Mutations in a minibinder against an Oceanospirillaceae phosphatase-like domain

The starting design is a helical minibinder of 88 residues that meets its target with helices 2, 3 and 4 and a short C-terminal loop. The target is a beta-lactamase hydrolase-like protein phosphatase-like domain-containing protein from Oceanospirillaceae, and the sequence used may be one domain of it.

Target sequence: MSNVVQLDDSYFVAPQLVEADLVSLKSQGFERIINNRPEAESADQPAGESIRAAAEVLGMEYVSNAIDLSKLSQEQVDFQRTALLENKKTLAFCRTGTRSSVLWVLLENGKGGESSDLIAYVSGKGFDLSRCAVAMAPLLKV

Starting binder sequence: SNPAEERRLRRIYSKYSLEELRRELRKLAEEIQRYQEEYVRSGGDERVAELYRKDAMKFRVIADLLMESGVKKSKDLAEELKEEFFYF

Co-folded model of the target and the binder:
Amino acid sequence: MSNVVQLDDSYFVAPQLVEADLVSLKSQGFERIINNRPEAESADQPAGESIRAAAEVLGMEYVSNAIDLSKLSQEQVDFQRTALLENKKTLAFCRTGTRSSVLWVLLENGKGGESSDLIAYVSGKGFDLSRCAVAMAPLLKV
Amino acid sequence: SNPAEERRLRRIYSKYSLEELRRELRKLAEEIQRYQEEYVRSGGDERVAELYRKDAMKFRVIADLLMESGVKKSKDLAEELKEEFFYF
């Protein structure tokens, strides 16, 4: 089971999932899986379809919102926000959980959270966003 | 994103040998790391951000060409560096 890290009451992040993880996630009360990882980033990467099928068989919602930091856009932030409108216990994953944490920061910042405080918070959870700063900058609200 | 500029860069880099592309990709990776560090140190210098974005576009174009080559050494390098800088 990958290391699952809680960012708020409903939003959790993790590294790449494998199909076998979904039974445990269901038993922990997760209701939604968000895949933030583009397909075929690595040769050993599970197909997103295998994760989707496992999640849906278990009754969990599956959403794909692939994030490449070299071209992160407001549309992807908006899509993540829309995917989270219905309050469900959610696990978002990418390769390490870092990109899913970036999205969480951008969403909380859009609700009025101070970006430096949010970045420090996820750093304390183990997600160093310093390499994401340029990608995030145009999407942060003052 | 600027698709026209990406197409222009692709036309330029498609004339490079694979060895030249690998060398350029490594150089861009080093520059991208320096710009990320400087951006943080400067408190958000937009000129540095522009340099970063220009290199990131070049990086994407070259990495795509290396992946398309079908040559293991070239694909492995492109995958490794993308994971280090953009897919973590």

On binder helix 2, Q36 hydrogen-bonds to the backbone of target R131, and Y39 lies across target A133, V134 and A137. Helix 3 sets Y52 against target V134 and R60 against target S70. From helix 4, E83 reaches target S42 and R95, the backbone of E84 bonds to target R131, and F86 covers target L69 and S70. In the terminal loop, Y87 sits among target E41, D68 and R99, while F88 nestles against target L69, T98, R131 and C132.

Every structure here, and every gain, loss or tie, is a computed estimate rather than a measurement. Each candidate is made from and compared with the reference, the best design up to that point.

1. Y87N replaces the loop tyrosine, which touches target E41, D68 and R99 and hydrogen-bonds to D68. The modelled interaction gets much stronger, and this candidate becomes the reference. N87 hydrogen-bonds to target E41 and keeps a backbone bond to target R95, but leaves D68 and R99. This charged patch probably accommodates a small amide more easily than a bulky ring.

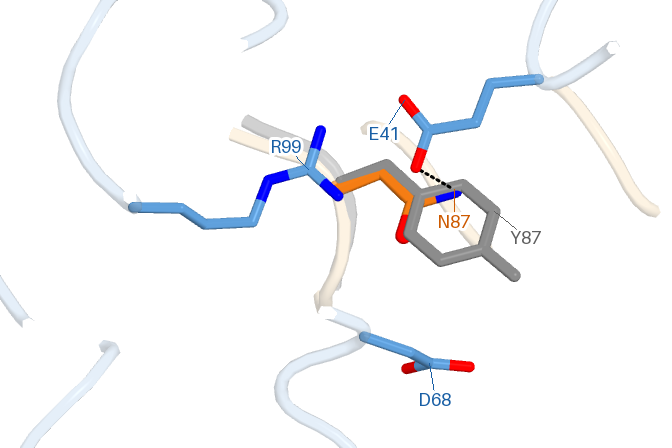
Y87N beside target E41, D68 and R99, with the old side chain in gray, the new one in orange and target residues in blue. Only one of the repeated predictions is pictured each time, with dashes for its possible hydrogen bonds; the discussion ignores those that don't recur across predictions.

2. R60E reverses the charge of a helix 3 residue that hydrogen-bonds to target S70 and lies near the like charge of target K71. The candidate ranks worse and is set aside. E60 forms a salt bridge with K71, and binder K82 and E83 gain bridges to target D68 and R95, but the bonds to S70 are gone. Those bonds may be worth more than the added charge pairing.

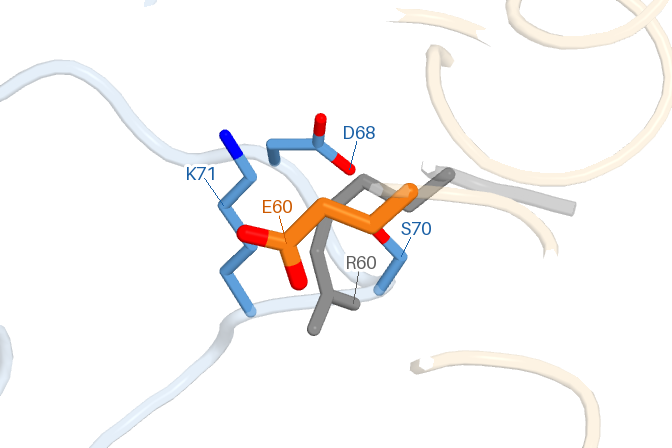
R60E with target D68, S70 and K71.

3. Q36R changes a helix 2 residue resting on target R131, while N87Y replaces the asparagine bonded to target E41. The pair scores far below the reference. R36 bonds to the backbone of target R131, and Y87 returns to target D68 and R99 without the E41 hydrogen bond. Undoing the first mutation could explain the whole loss, so the effect of Q36R is unresolved.

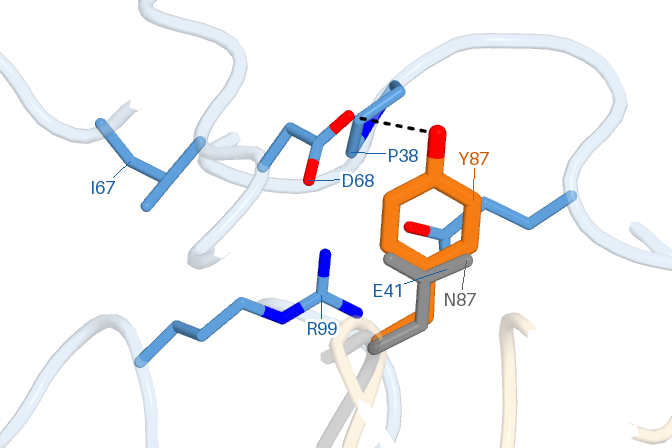
N87Y with target P38, E41, I67, D68 and R99.

4. N87H puts a small polar ring in place of the amide that bonds to target E41. The modelled interaction gets weaker, so asparagine stays. H87 keeps the E41 bond, adds one to target D68 and reaches target R99 through its backbone. Extra hydrogen bonds do not ensure a better rank; as with tyrosine, a ring may fit poorly among these charged side chains.

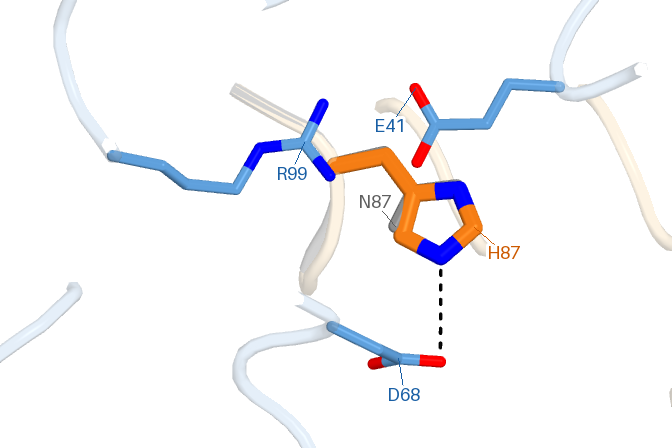
N87H among target E41, D68 and R99.

5. F85G removes a helix 4 side chain that has no consistent contact with the target. This candidate ranks far worse and is dropped. The prediction cannot place the binder reliably, so there are no new contacts to interpret. Glycine favors helices poorly and leaves a gap, which may unsettle the segment carrying binder F86, N87 and F88.

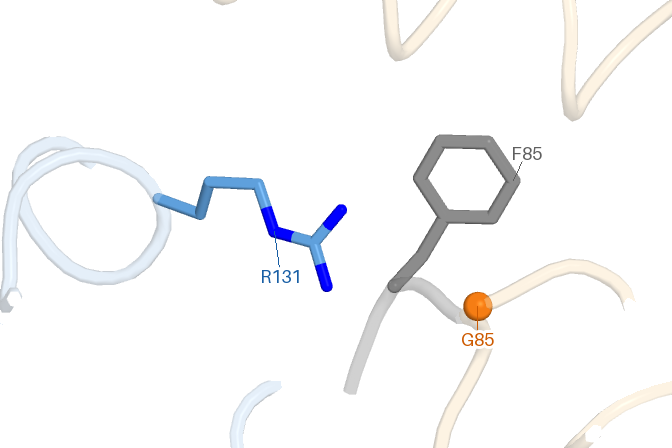
F85G laid onto the earlier design's pose, with target R131.

6. E83K reverses the charge of a helix 4 residue lying against target R95. It scores about level with the reference and is not kept. K83 also rests on R95, suggesting that contact along the side chain matters more here than its charge.

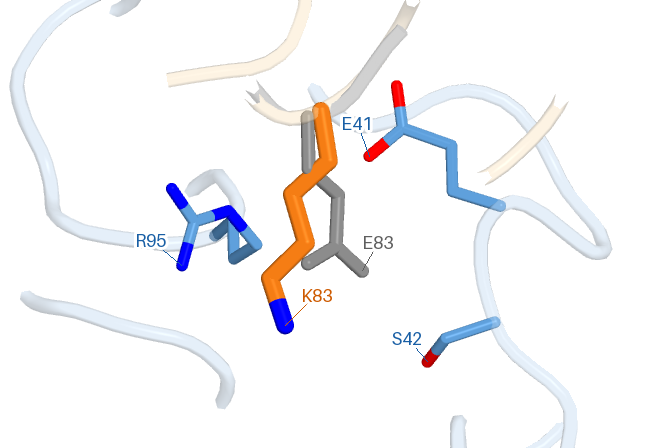
E83K with target E41, S42 and R95.

7. S1G alters the binder's N-terminus, which has no regular target partner, and N87Y again replaces the amide bonded to target E41. Together they make the modelled interaction much weaker, and neither is retained. G1 remains out of contact, while Y87 settles against target E41, D68 and R99. The tyrosine is the likely cause, given its earlier behavior.

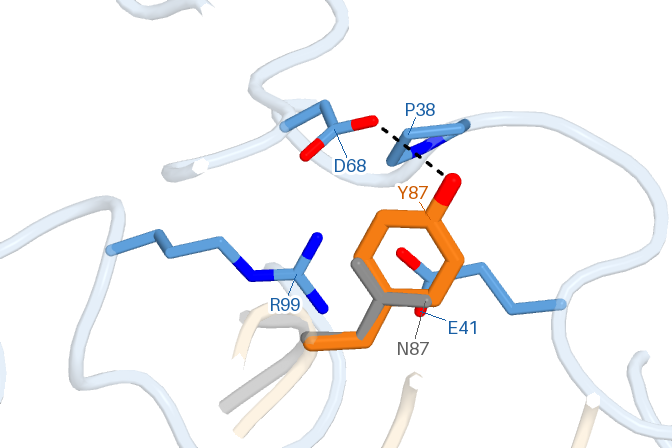
N87Y near target P38, E41, D68 and R99.

8. F85L exchanges the helix 4 phenylalanine, which makes no lasting target contact, for a smaller hydrophobic residue. The candidate scores above the reference and replaces it. L85 only grazes target R131, but binder Q33 now touches that arginine, binder Q36 hydrogen-bonds to it, and binder V40 meets target S130. Binder R60 loses a bond to target S70. The benefit seems indirect: leucine may support helix 4 while letting helix 2 sit closer to the target.

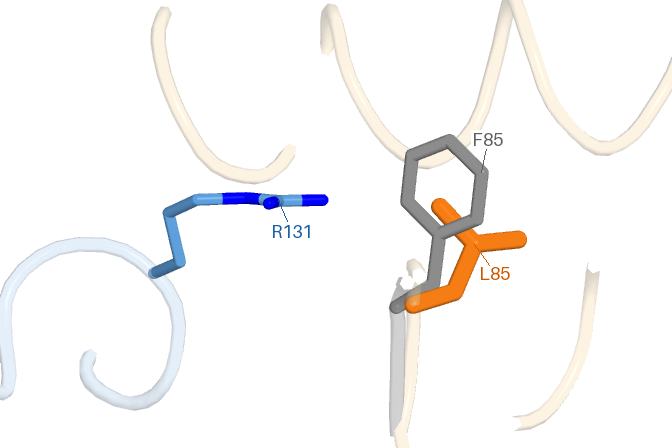
F85L next to target R131.

9. E84S shortens a helix 4 residue whose backbone hydrogen-bonds to target R131. The ranking is essentially unchanged, and the reference keeps its glutamate. S84 makes the same backbone bond, which probably explains why the side chain matters little.

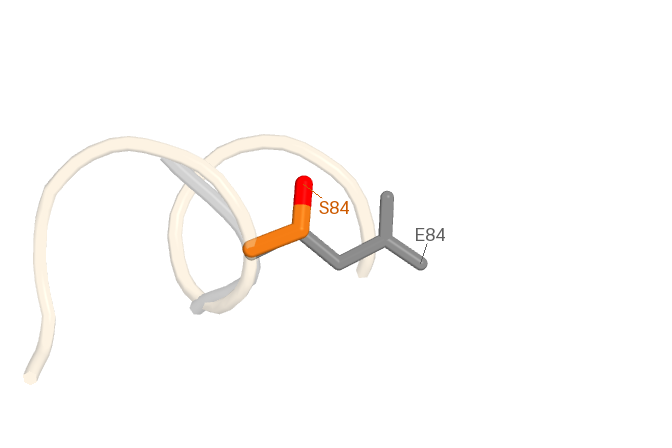
E84S, with no target residue close enough to be drawn.

10. N87Y, now alone and in the L85 background, replaces the side chain bonded to target E41. It ranks far worse, and N87 is retained. Y87 presses against target E41, D68 and R99 with no side-chain hydrogen bond. This isolates the tyrosine as sufficient for a large loss. Since the loss occurs with or without a bond to D68, bulk and the missing E41 bond are the likelier reasons.

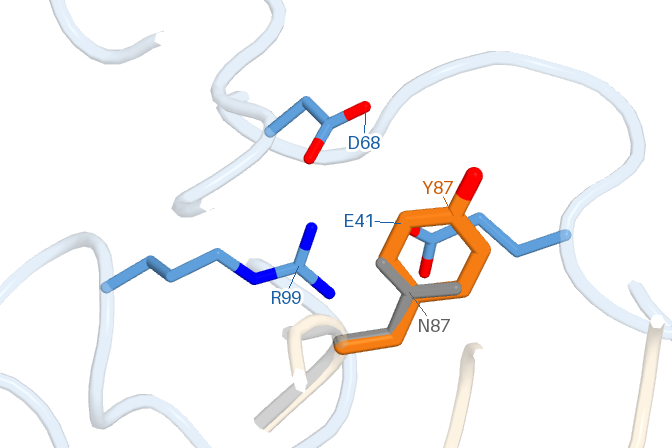
N87Y against target E41, D68 and R99.

11. Y52W enlarges a helix 3 ring touching target V134 and A135, and L85Y replaces the leucine that brushes target R131. The combination scores below the reference and is not carried forward. W52 keeps the same partners, Y85 has no stable target contact, and binder Q33 and Q36 lose a contact and a hydrogen bond, respectively, with R131. That pattern points toward position 85, although this pair cannot separate the mutations.

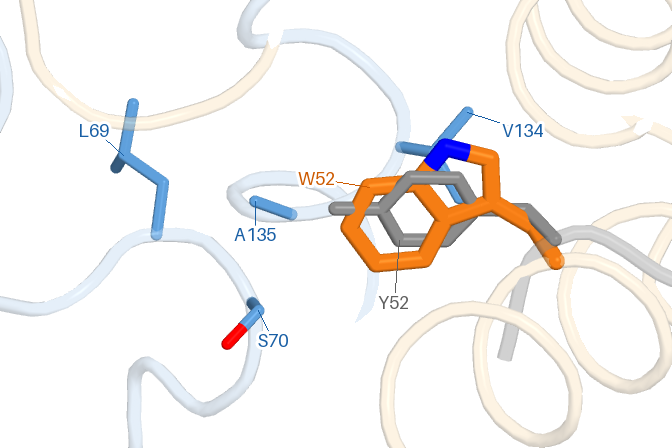
Y52W with target L69, S70, V134 and A135.

12. L85Y by itself changes the leucine at the edge of target R131. The modelled interaction weakens, so leucine remains. Y85 skims R131, and the same helix 2 contacts disappear. An aromatic ring here, whether phenylalanine or tyrosine, seems to hinder the seating of helix 2. L85Y could thus account for the previous result, leaving Y52W undecided.

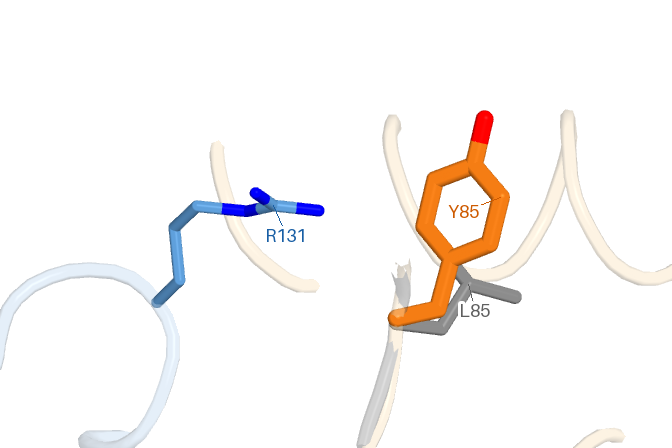
L85Y beside target R131.

13. Y39S removes the helix 2 ring that spans target A133, V134 and A137. The candidate ranks worse and is discarded. S39 touches V134 and bonds to its backbone, but reaches neither alanine. Contacts also shift elsewhere, with binder N87 losing its bond to target E41. A new polar bond apparently does not replace broad coverage of this nonpolar surface.

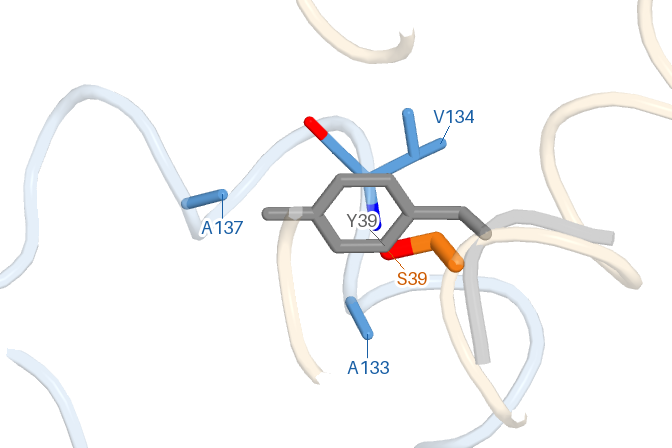
Y39S with target A133, V134 and A137.

14. Y39V substitutes a short hydrophobic side chain for the same tyrosine over target A133, V134 and A137. It scores below the reference, which keeps Y39. V39 contacts A133 and V134 but falls short of A137, and helix 2 loses some contact with target R131. Taken with serine, this suggests that the position needs reach as well as nonpolar character.

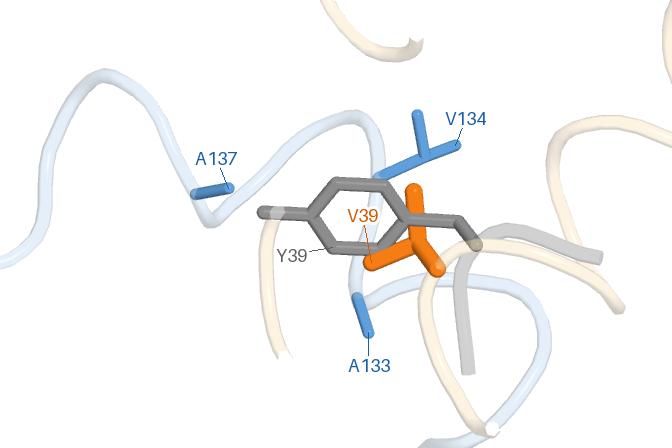
Y39V over target A133, V134 and A137.

15. A49F enlarges a helix 3 residue in faint contact with target V134, and F88D replaces the terminal ring lodged against target L69, T98, R131 and C132. The modelled interaction gets weaker, and both are left behind. F49 meets target V134 and P138. D88 forms a salt bridge with target R95 and backbone bonds with R95 and T96, but gives up L69, R131 and C132. Losing that aromatic packing is a plausible cost, though neither mutation is tested alone.

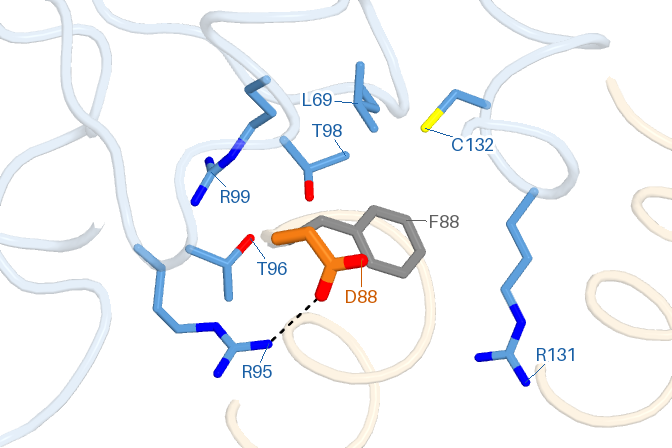
F88D with target L69, R95, T96, T98, R99, R131 and C132.

16. Q33K changes a helix 2 residue touching target R131, and R53F replaces a helix 3 arginine with no persistent target contact. The candidate ranks better, and both mutations enter the reference. K33 still lies against R131 despite their like charges, while F53 covers target V134, A135 and P138. The added hydrophobic contact is an attractive explanation, but the gain can be assigned only to the pair.

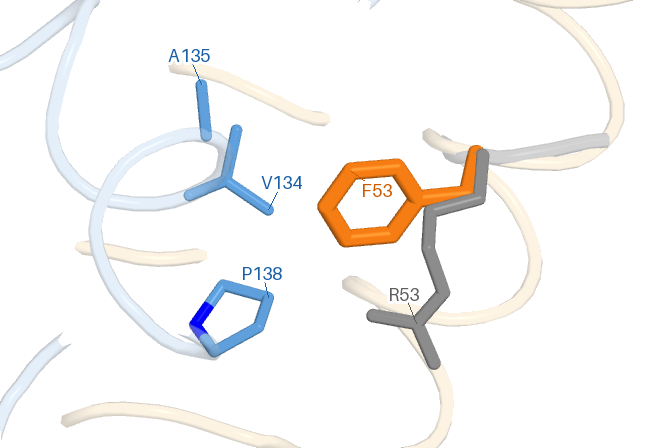
R53F with target V134, A135 and P138.

17. F86V shrinks the helix 4 residue covering target L69 and S70. The result scores below the reference, so F86 stays. V86 still touches S70 and forms a backbone bond with L69, but no longer packs against that leucine, and binder Q36 loses its bond to the backbone of target R131. Reduced nonpolar contact probably contributes, as may valine's lower preference for helices.

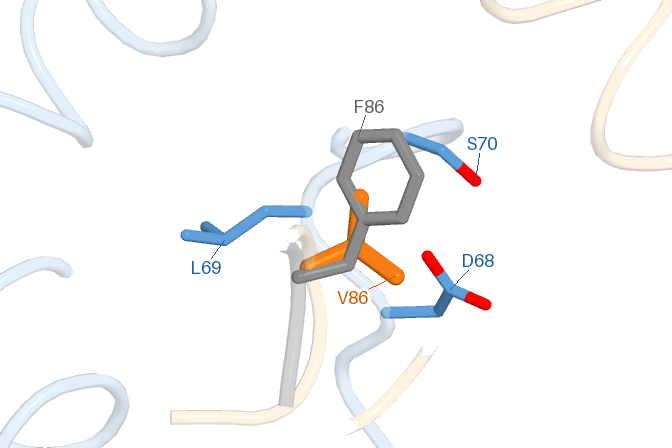
F86V near target D68, L69 and S70.

18. K33L removes the positive charge beside target R131, and E79W replaces a helix 4 residue without a regular target partner. The modelled interaction stays about the same, and the reference stands. L33 keeps contact with R131, and W79 bonds to the backbone of target A40 and touches target A43. Binder Q36 loses its bond to the R131 backbone. The mutations may each be neutral or may offset one another; the contacts do not settle which.

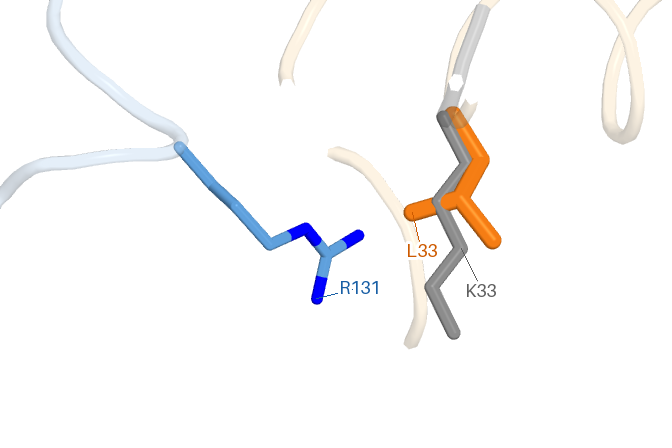
K33L beside target R131.

The best design overall is candidate 16, which carries Q33K, R53F, F85L and Y87N. It ranks far better than the starting design, and its interface is predicted with confidence.

Final binder sequence: SNPAEERRLRRIYSKYSLEELRRELRKLAEEIKRYQEEYVRSGGDERVAELYFKDAMKFRVIADLLMESGVKKSKDLAEELKEELFNF

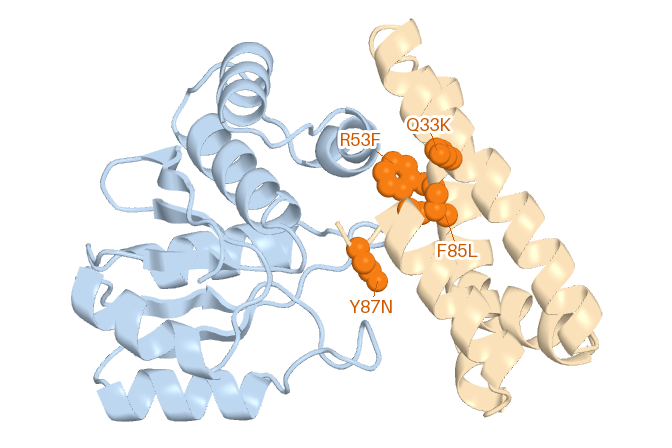
The whole final complex, with the target in pale blue, the binder in pale orange and side chains that differ from the start as orange spheres.

The predictions favor a binder that covers the target's nonpolar surfaces with large side chains and meets its charged patch with a small polar one. At the binder's C-terminus, that means F86 on target L69 and S70, F88 among target L69, T98, R131 and C132, and asparagine at 87 bonded to target E41. Along the target helix from A133 to P138, the favored arrangement is aromatic: binder Y39, Y52 and F53, with the most direct evidence for Y39. Arginine at binder 60 is preferred to glutamate beside target S70. Leucine is the best residue tried at binder 85, apparently because it helps binder positions 33 and 36 engage target R131. Binder positions 83 and 84 tolerate the substitutions tried.

The predictions most strongly disfavor tyrosine at binder 87 and glycine at 85. They also argue against histidine at 87, aromatic rings at 85, short side chains at 39 or 86 and, less certainly, aspartate at 88. A new hydrogen bond or salt bridge is not expected to help if it costs the binder its coverage of the target's hydrophobic residues.